Mutating a nanobody against a bacterial toxin 30 domain

The target is a bacterial toxin 30 domain-containing protein from Bacilli: MSRIPKEANKRVLTPQPGKVTEGFEYTWKTSEGAKMTVRVHGPDASAPAGSNAANDWVVRVQQGKKYLDPISGEFQPPGISRPNSEFYNEELINNTNIPIQAPKK

The starting nanobody, numbered sequentially along its chain, is: QVQLVESGGGLVQAGGSLRLSCGASGTSVDNLVVGWYRQASGKQRELVASILVLDIEAYADSVKGRFTISRDNAKNTVYLQMNSLKPEDTAVYYCKATSYGRPDGPTYWGQGTQVTVSS

Predicted structure:
Amino acid sequence: MSRIPKEANKRVLTPQPGKVTEGFEYTWKTSEGAKMTVRVHGPDASAPAGSNAANDWVVRVQQGKKYLDPISGEFQPPGISRPNSEFYNEELINNTNIPIQAPKK
Amino acid sequence: QVQLVESGGGLVQAGGSLRLSCGASGTSVDNLVVGWYRQASGKQRELVASILVLDIEAYADSVKGRFTISRDNAKNTVYLQMNSLKPEDTAVYYCKATSYGRPDGPTYWGQGTQVTVSS
């Protein structure tokens, strides 16, 4: 259960009605120098319709500014999420929001 | 140096079970994102299952309910339990690991293990 190290900083996300209303974020730095962020949140009403983040509780795993793609198992660059970037990729962005079962119940 | 060694493949009758092992050396499986991928003859390699941070599991739709991925930190090994096997599961199975503890996130592949499911 505890893949998050005890030294990780835990932050409860500020509820935002109409957007994300529940969630947590863990941050830490690995002994090998990577900055890790694990963000878990409930459905985001402002996310694109039909997306993972709109429908489900999701986790997003970051190493620095890169996001984990669970299909490839590799961290993807941040430009995939910027609409004006040539690397913009909605399918890949969606995959980085990994559906999970709701933490309670 | 990080190395991954797959084992547990073989020939099995349809409806049978196998457990694949991906043994890691040179690092702890705690520091890895590990996935099982398979490649059938003449096809592209596809994700079968992966185990992520927080032990979050992801599965291909074709194997949900039949396959289970797990991690055993004491043995430094990731397992793929394959139940209710079908001939279409026949493939070479590879484990892939990505180190999330390092800034570059290096990836590693095993050499593969053959799984053959006879009708």

All structures and binding outcomes here are computed predictions, not measurements.

Can the D55E/S99K/Y100V variant out-bind the starting design, our first incumbent?

Prediction: No, it falls far short. In the starting binder, CDR3 residue Tyr100 packs against target Met36 and Phe75, and its backbone hydrogen-bonds to target Gln63. Asp55 in CDR2 and Ser99 in CDR3 only graze the target. The variant has no reliable pose. Losing the aromatic ring is a plausible cause, but the three mutations cannot be separated.

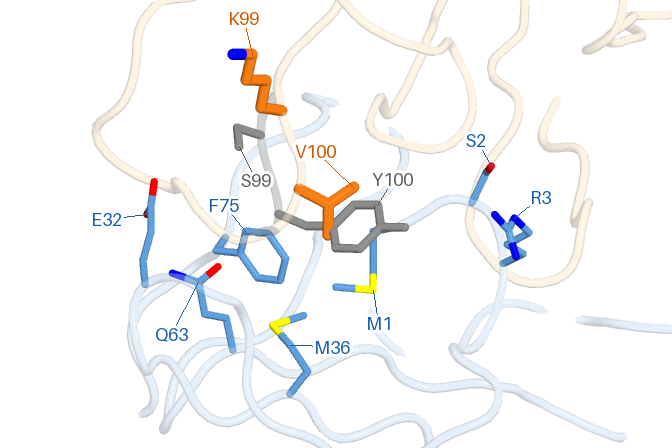
Y100V and S99K with target Met36, Gln63 and Phe75, showing old side chains in gray, new ones in orange and target residues in blue. In every panel, a dashed line is a polar contact in that particular model; only those that persist from model to model count as bonds in the text.

Rate V53P/I56T/S99T: helps, hurts, or neutral?

Prediction: Neutral. In CDR2, Pro53 keeps valine's contact with target Val61 and adds Leu68, while the smaller Thr56 holds target Ile100 but lets go of Val59. Thr99 brushes target Phe75 instead of Gln63. Gains and losses may cancel, and the incumbent stays.

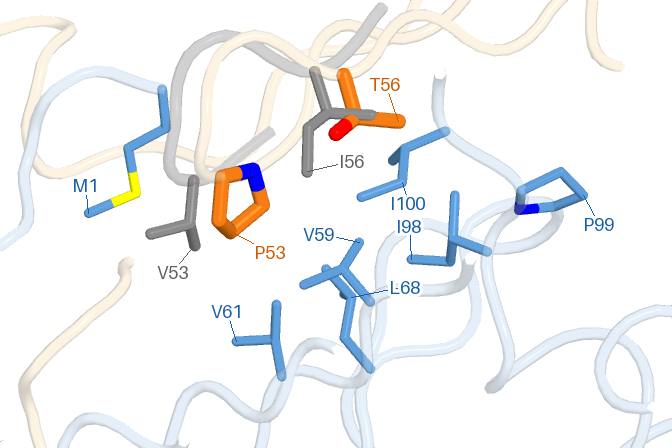
I56T and V53P with target Val59, Val61, Leu68 and Ile100.

Is the G101V/P103L variant an improvement over the incumbent for binding the target?

Prediction: Yes, an improvement. In CDR3, Val101 keeps glycine's backbone hydrogen bond to target Thr30 and adds packing against Thr30 and Glu32. Leu103 lies against target Gln63, whereas proline rested on Gly33 and Ala34. Binder Asp104 also gains a salt bridge to target Lys66. The larger side chains may seat the loop better, and both carry forward in the new incumbent.

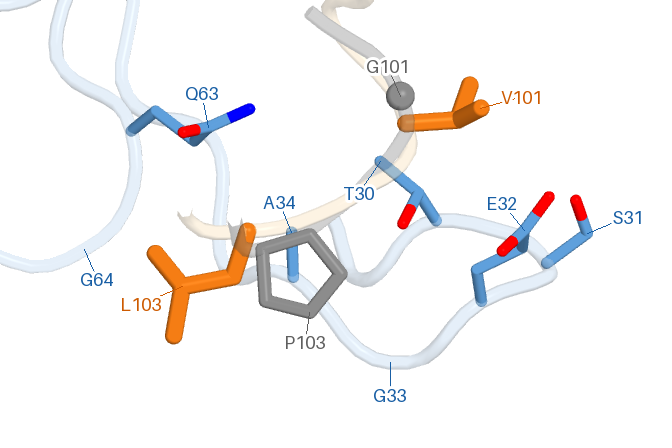
G101V and P103L with target Thr30, Glu32, Gly33, Ala34 and Gln63.

If we make L54T, do we lose affinity?

Prediction: Yes, the expected affinity falls sharply. Leu54 in CDR2 packs against target Ile4 and forms a backbone hydrogen bond with Ser2. Threonine gives up both and meets target Val38 instead, while binder Val33, Val53 and Lys96 each lose some packing. A small polar side chain seems a poor match for these hydrophobic neighbours.

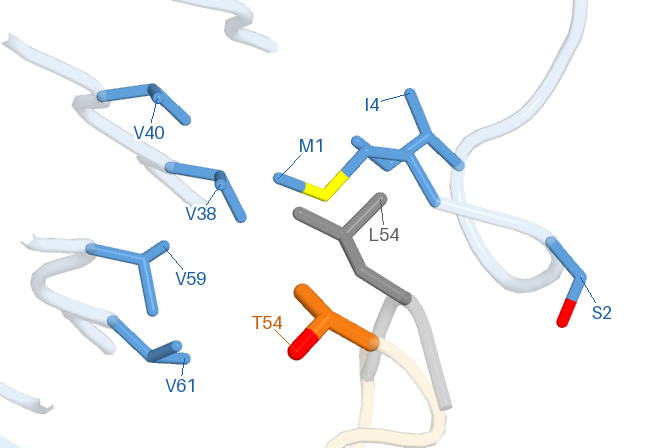
L54T with target Ser2, Ile4 and Val38.

Describe the binding consequence of the D30E/L54S variant.

Prediction: Decline. It is a steep one, leaving no dependable pose. Asp30 in CDR1 only skims target Arg3 in the incumbent, and glutamate preserves its charge. Serine at 54 is the likelier cause, since it removes even more of leucine's hydrophobic bulk than threonine does, though it is not tested alone.

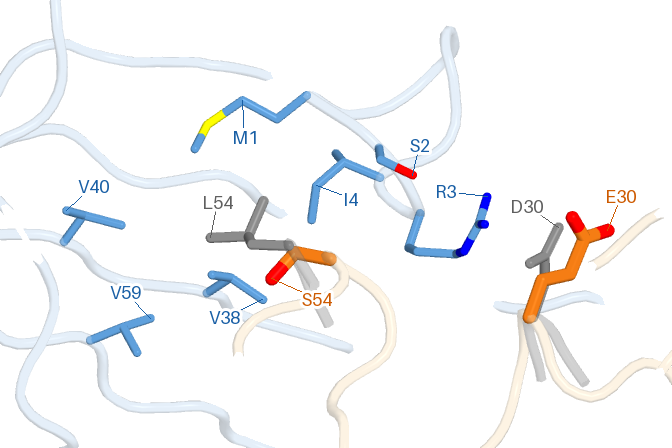
L54S and D30E, laid onto the earlier design's pose, with target Ser2, Arg3 and Ile4.

Can the L52Y variant out-bind the incumbent?

Prediction: No, it falls well short. Leu52 in CDR2 sits against target Leu68 and Ile98, an aliphatic side chain among its own kind. With tyrosine, no convincing complex emerges. The rigid ring and its hydroxyl may not fit the space that leucine fills.

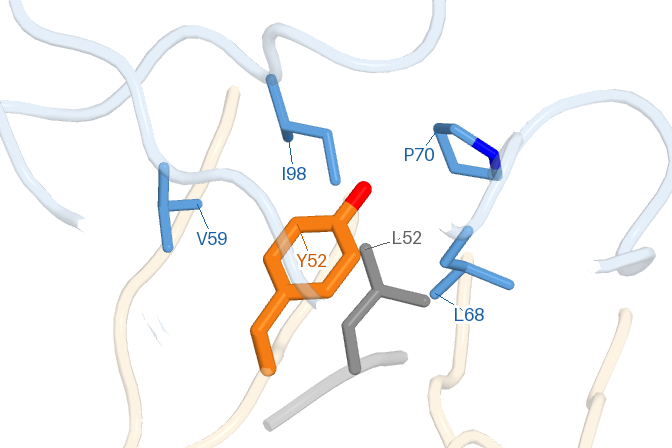
L52Y with target Leu68, Pro70 and Ile98.

Rate Y100F: helps, hurts, or neutral?

Prediction: Hurts, and badly. Tyr100 packs against target Met36, Val61 and Phe75. Phenylalanine keeps only Met36 and the backbone bond to Gln63. Farther away, binder Leu54 loses its bond to target Ser2, and binder Ile56 leaves target Ile100. The missing hydroxyl has no evident hydrogen-bond partner, so the contacts do not fully explain why it matters so much.

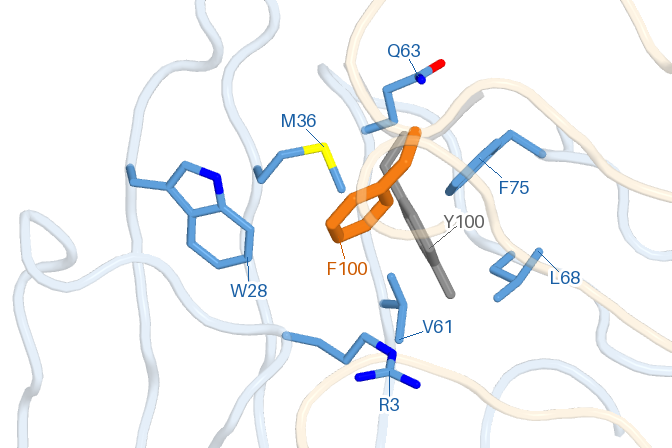
Y100F with target Met36, Val61, Gln63 and Phe75.

Is the V101R variant an improvement over the incumbent for binding the target?

Prediction: No, it's a large step backward. Val101 fits against target Thr30 and Glu32. Arginine might seem a natural partner for that glutamate, yet the variant finds no settled pose. Its length or charge may be hard to accommodate where the binder's backbone bonds to target Thr30.

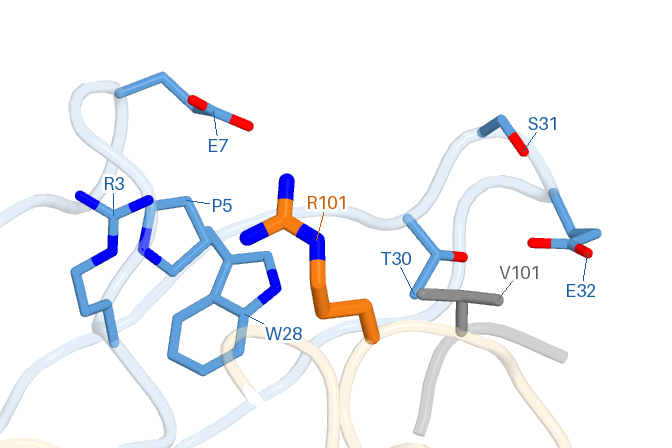
V101R with target Arg3, Trp28, Thr30 and Glu32.

If we make G105N, do we lose affinity?

Prediction: No, we gain modelled affinity. Gly105 in CDR3 has no lasting contact with the target. Asparagine hydrogen-bonds to target Lys66 and packs against Phe75, so its neutral amide appears to suit a spot that is partly charged and partly aromatic. CDR2 also shifts: Val53 trades target Val38 for Trp28 and Met36, and Leu52 trades target Ile98 for Pro70. G105N joins the incumbent.

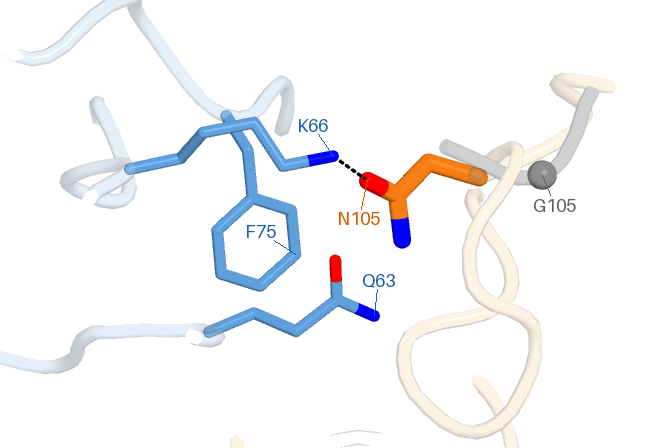
G105N with target Gln63, Lys66 and Phe75.

Describe the binding consequence of the D30S variant.

Prediction: None. Binder Asp30 now forms a salt bridge with target Arg3, and serine makes no consistent contact in its place. The ion pair apparently adds little, as is common when water competes for both charges. The incumbent keeps Asp30.

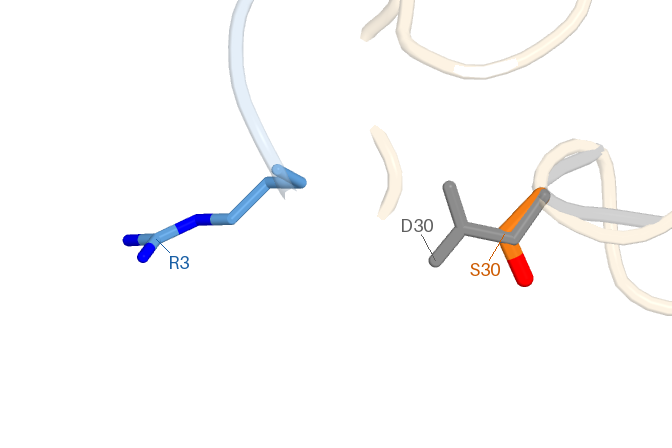
D30S with target Arg3.

Can the V101G variant out-bind the incumbent?

Prediction: No, it ties. Glycine loses valine's packing against target Thr30 but keeps the backbone bond and adds another to target Gln63. Binder Asp30 picks up target Met1, while Val53 and Leu54 lose target Trp28. Backbone bonding seems to matter more than the side chain here, hinting that P103L supplied much of the earlier joint gain. Val101 stays.

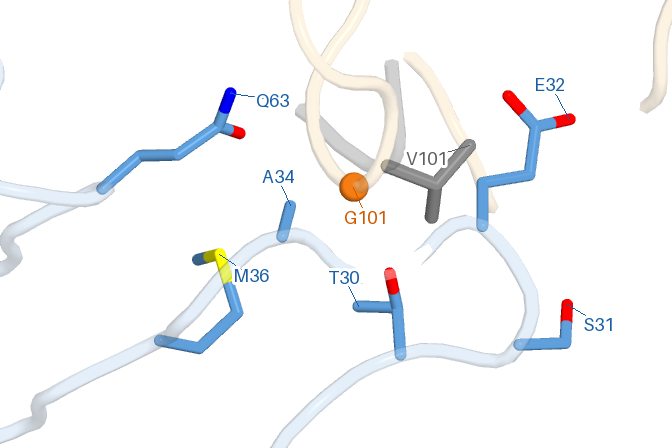
V101G with target Thr30, Glu32 and Gln63.

Rate V33S/I56M/T107F: helps, hurts, or neutral?

Prediction: Hurts. In CDR1, Ser33 abandons valine's packing against target Leu68 and merely brushes Gly73. Met56 keeps target Val59 but loses Met1, while Phe107 in CDR3 packs against target Glu74, which threonine hardly reaches. Binder Val53 and Leu54 again leave target Trp28. Lost hydrophobic contact may outweigh the additions, but no single mutation can be blamed.

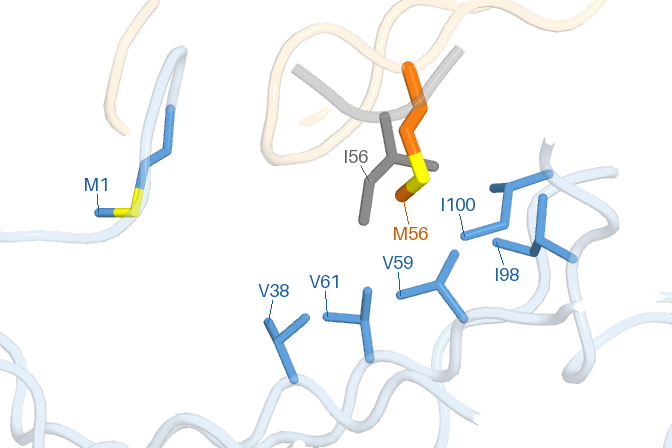
I56M with target Met1, Val59 and Ile98.

Is the L54R/K96L variant an improvement over the incumbent for binding the target?

Prediction: No, it's a major step backward, with no trustworthy pose. Leu54 now nestles among target Met1, Ile4, Trp28 and Val38, an unwelcoming place for a charge. Lys96 in CDR3 forms a salt bridge with target Glu74 and hydrogen-bonds to the backbone of Ser72, and a leucine side chain can do neither. Either mutation could account for the loss.

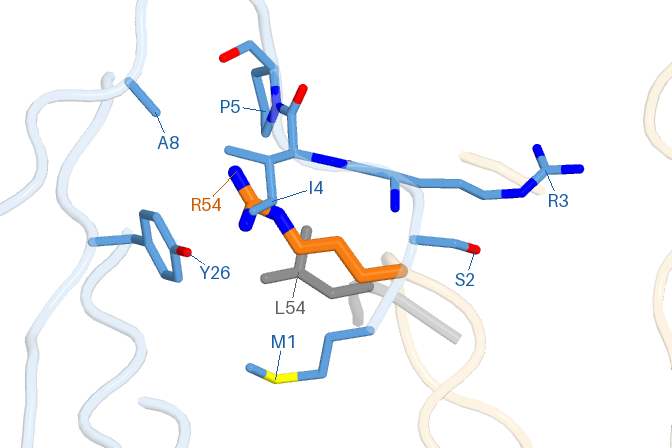
L54R, laid onto the earlier design's pose, with target Met1, Arg3 and Ile4.

If we make L54V/E57I/A58V, do we lose affinity?

Prediction: No, the computed affinity rises. Val54 keeps target Met1, Ile4 and Trp28 and exchanges Val38 for Arg3. Also in CDR2, Ile57 stays clear of the target as glutamate did, and Val58 lightly meets target Ile98 as well as Pro70. Binder Ile56 gains packing on target Ile98, though Ser50 loses a hydrogen bond to target Pro70. The credit cannot be divided, and all three enter the incumbent. Valine is shaped much like threonine, so their contrast at 54 suggests that nonpolar character matters more than size.

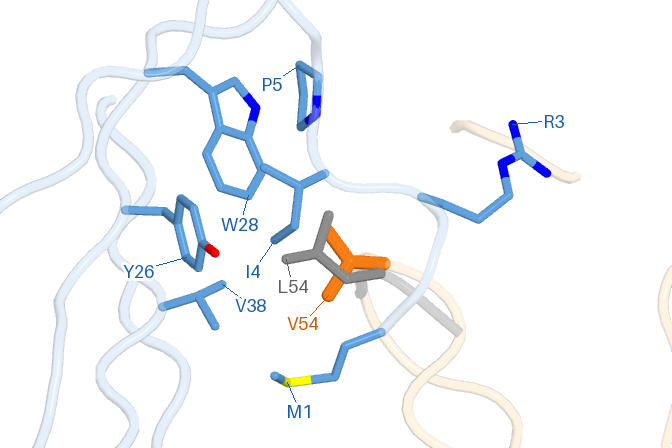
L54V with target Met1, Arg3, Ile4 and Trp28.

Describe the binding consequence of the D30Y/Y100L variant.

Prediction: Decline. The drop is large. Binder Tyr30 replaces the salt bridge to target Arg3 with a hydrogen bond and packing. Leu100 keeps target Phe75 and the backbone bond to Gln63 but loses tyrosine's contacts with target Thr30 and Met36. Since position 30 tolerates serine and Y100F alone is so costly, Y100L is the stronger suspect.

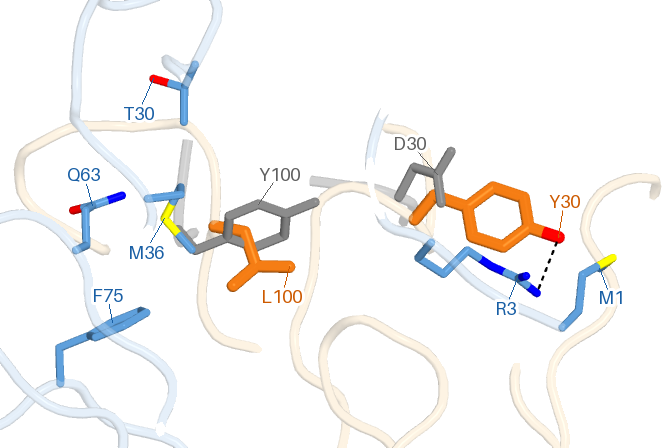
Y100L and D30Y with target Arg3, Thr30, Met36 and Phe75.

Can the D30L/V54N variant out-bind the incumbent?

Prediction: No, it falls short. Binder Leu30 cannot form the salt bridge and scarcely meets target Arg3. Asn54 gains a hydrogen bond to target Ser2 and keeps Ile4, but loses Met1, Arg3 and Trp28. The new bond probably fails to repay that packing, although D30L may contribute too.

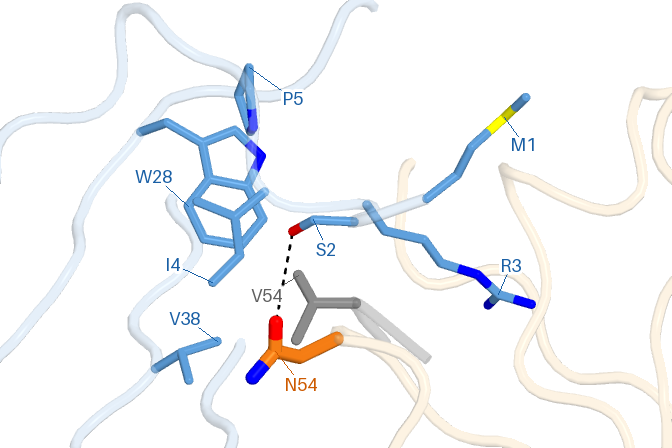
V54N with target Met1, Ser2, Ile4 and Trp28.

Rate L103Y/N105K/T107R: helps, hurts, or neutral?

Prediction: Hurts, severely. Tyr103 keeps target Ala34, adds Gln63 and bonds to the backbone of Lys35, but loses leucine's backbone bond to Lys66. Arg107 gains a salt bridge with target Glu74. Lys105 still packs against target Phe75, but forfeits asparagine's hydrogen bonds to Gln63 and Lys66 and puts a positive charge beside that lysine. Repulsion is a plausible cause, though N105K is not tested alone.

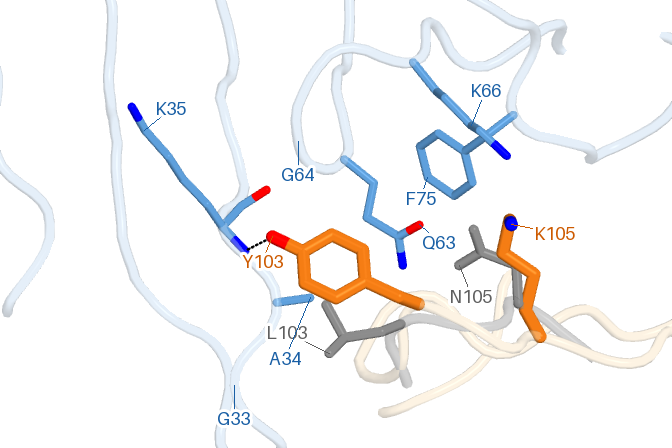
L103Y and N105K with target Ala34, Lys35, Gln63, Lys66 and Phe75.

The best design overall carries L54V/E57I/A58V/G101V/P103L/G105N. It has a confidently modelled interface and is predicted to bind far better than the starting design.

Its sequence is: QVQLVESGGGLVQAGGSLRLSCGASGTSVDNLVVGWYRQASGKQRELVASILVVDIIVYADSVKGRFTISRDNAKNTVYLQMNSLKPEDTAVYYCKATSYVRLDNPTYWGQGTQVTVSS

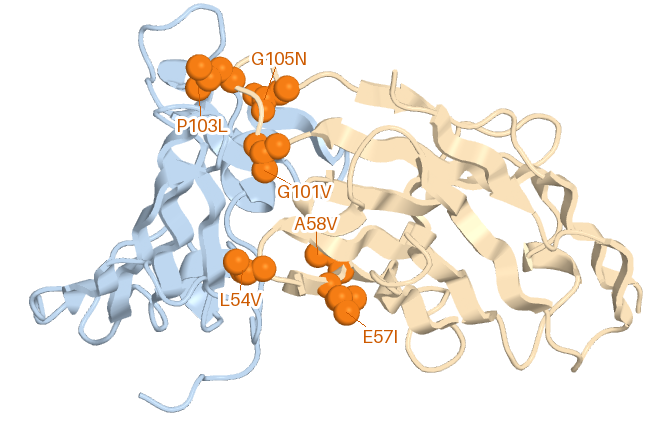
The whole final complex, with the target in pale blue, the binder in pale orange and side chains that differ from the start as orange spheres.

The predictions favor aliphatic side chains in CDR2: leucine at 52 against target Leu68 and Pro70, and valine or leucine at 54 against target Met1, Ile4 and Trp28. Binder Val33, Val53 and Ile56 extend this hydrophobic surface.

In CDR3 they favor tyrosine at 100, against target Met36 and Phase75, and asparagine at 105, bonding to target Gln63 and Lys66. Valine or glycine at 101 and leucine at 103 suit a loop held by backbone hydrogen bonds. Binder Lys96 pairs with target Glu74, and framework Tyr37 and Leu47 hold target Ile71, though none of these three is tested alone.

The predictions argue against polar or charged residues at 54, tyrosine at 52, arginine at 101, replacing Tyr100 even with phenylalanine, and probably a positive charge at 105. The salt bridge from binder Asp30 appears dispensable, and a new hydrogen bond or ion pair elsewhere does not by itself promise better predicted binding.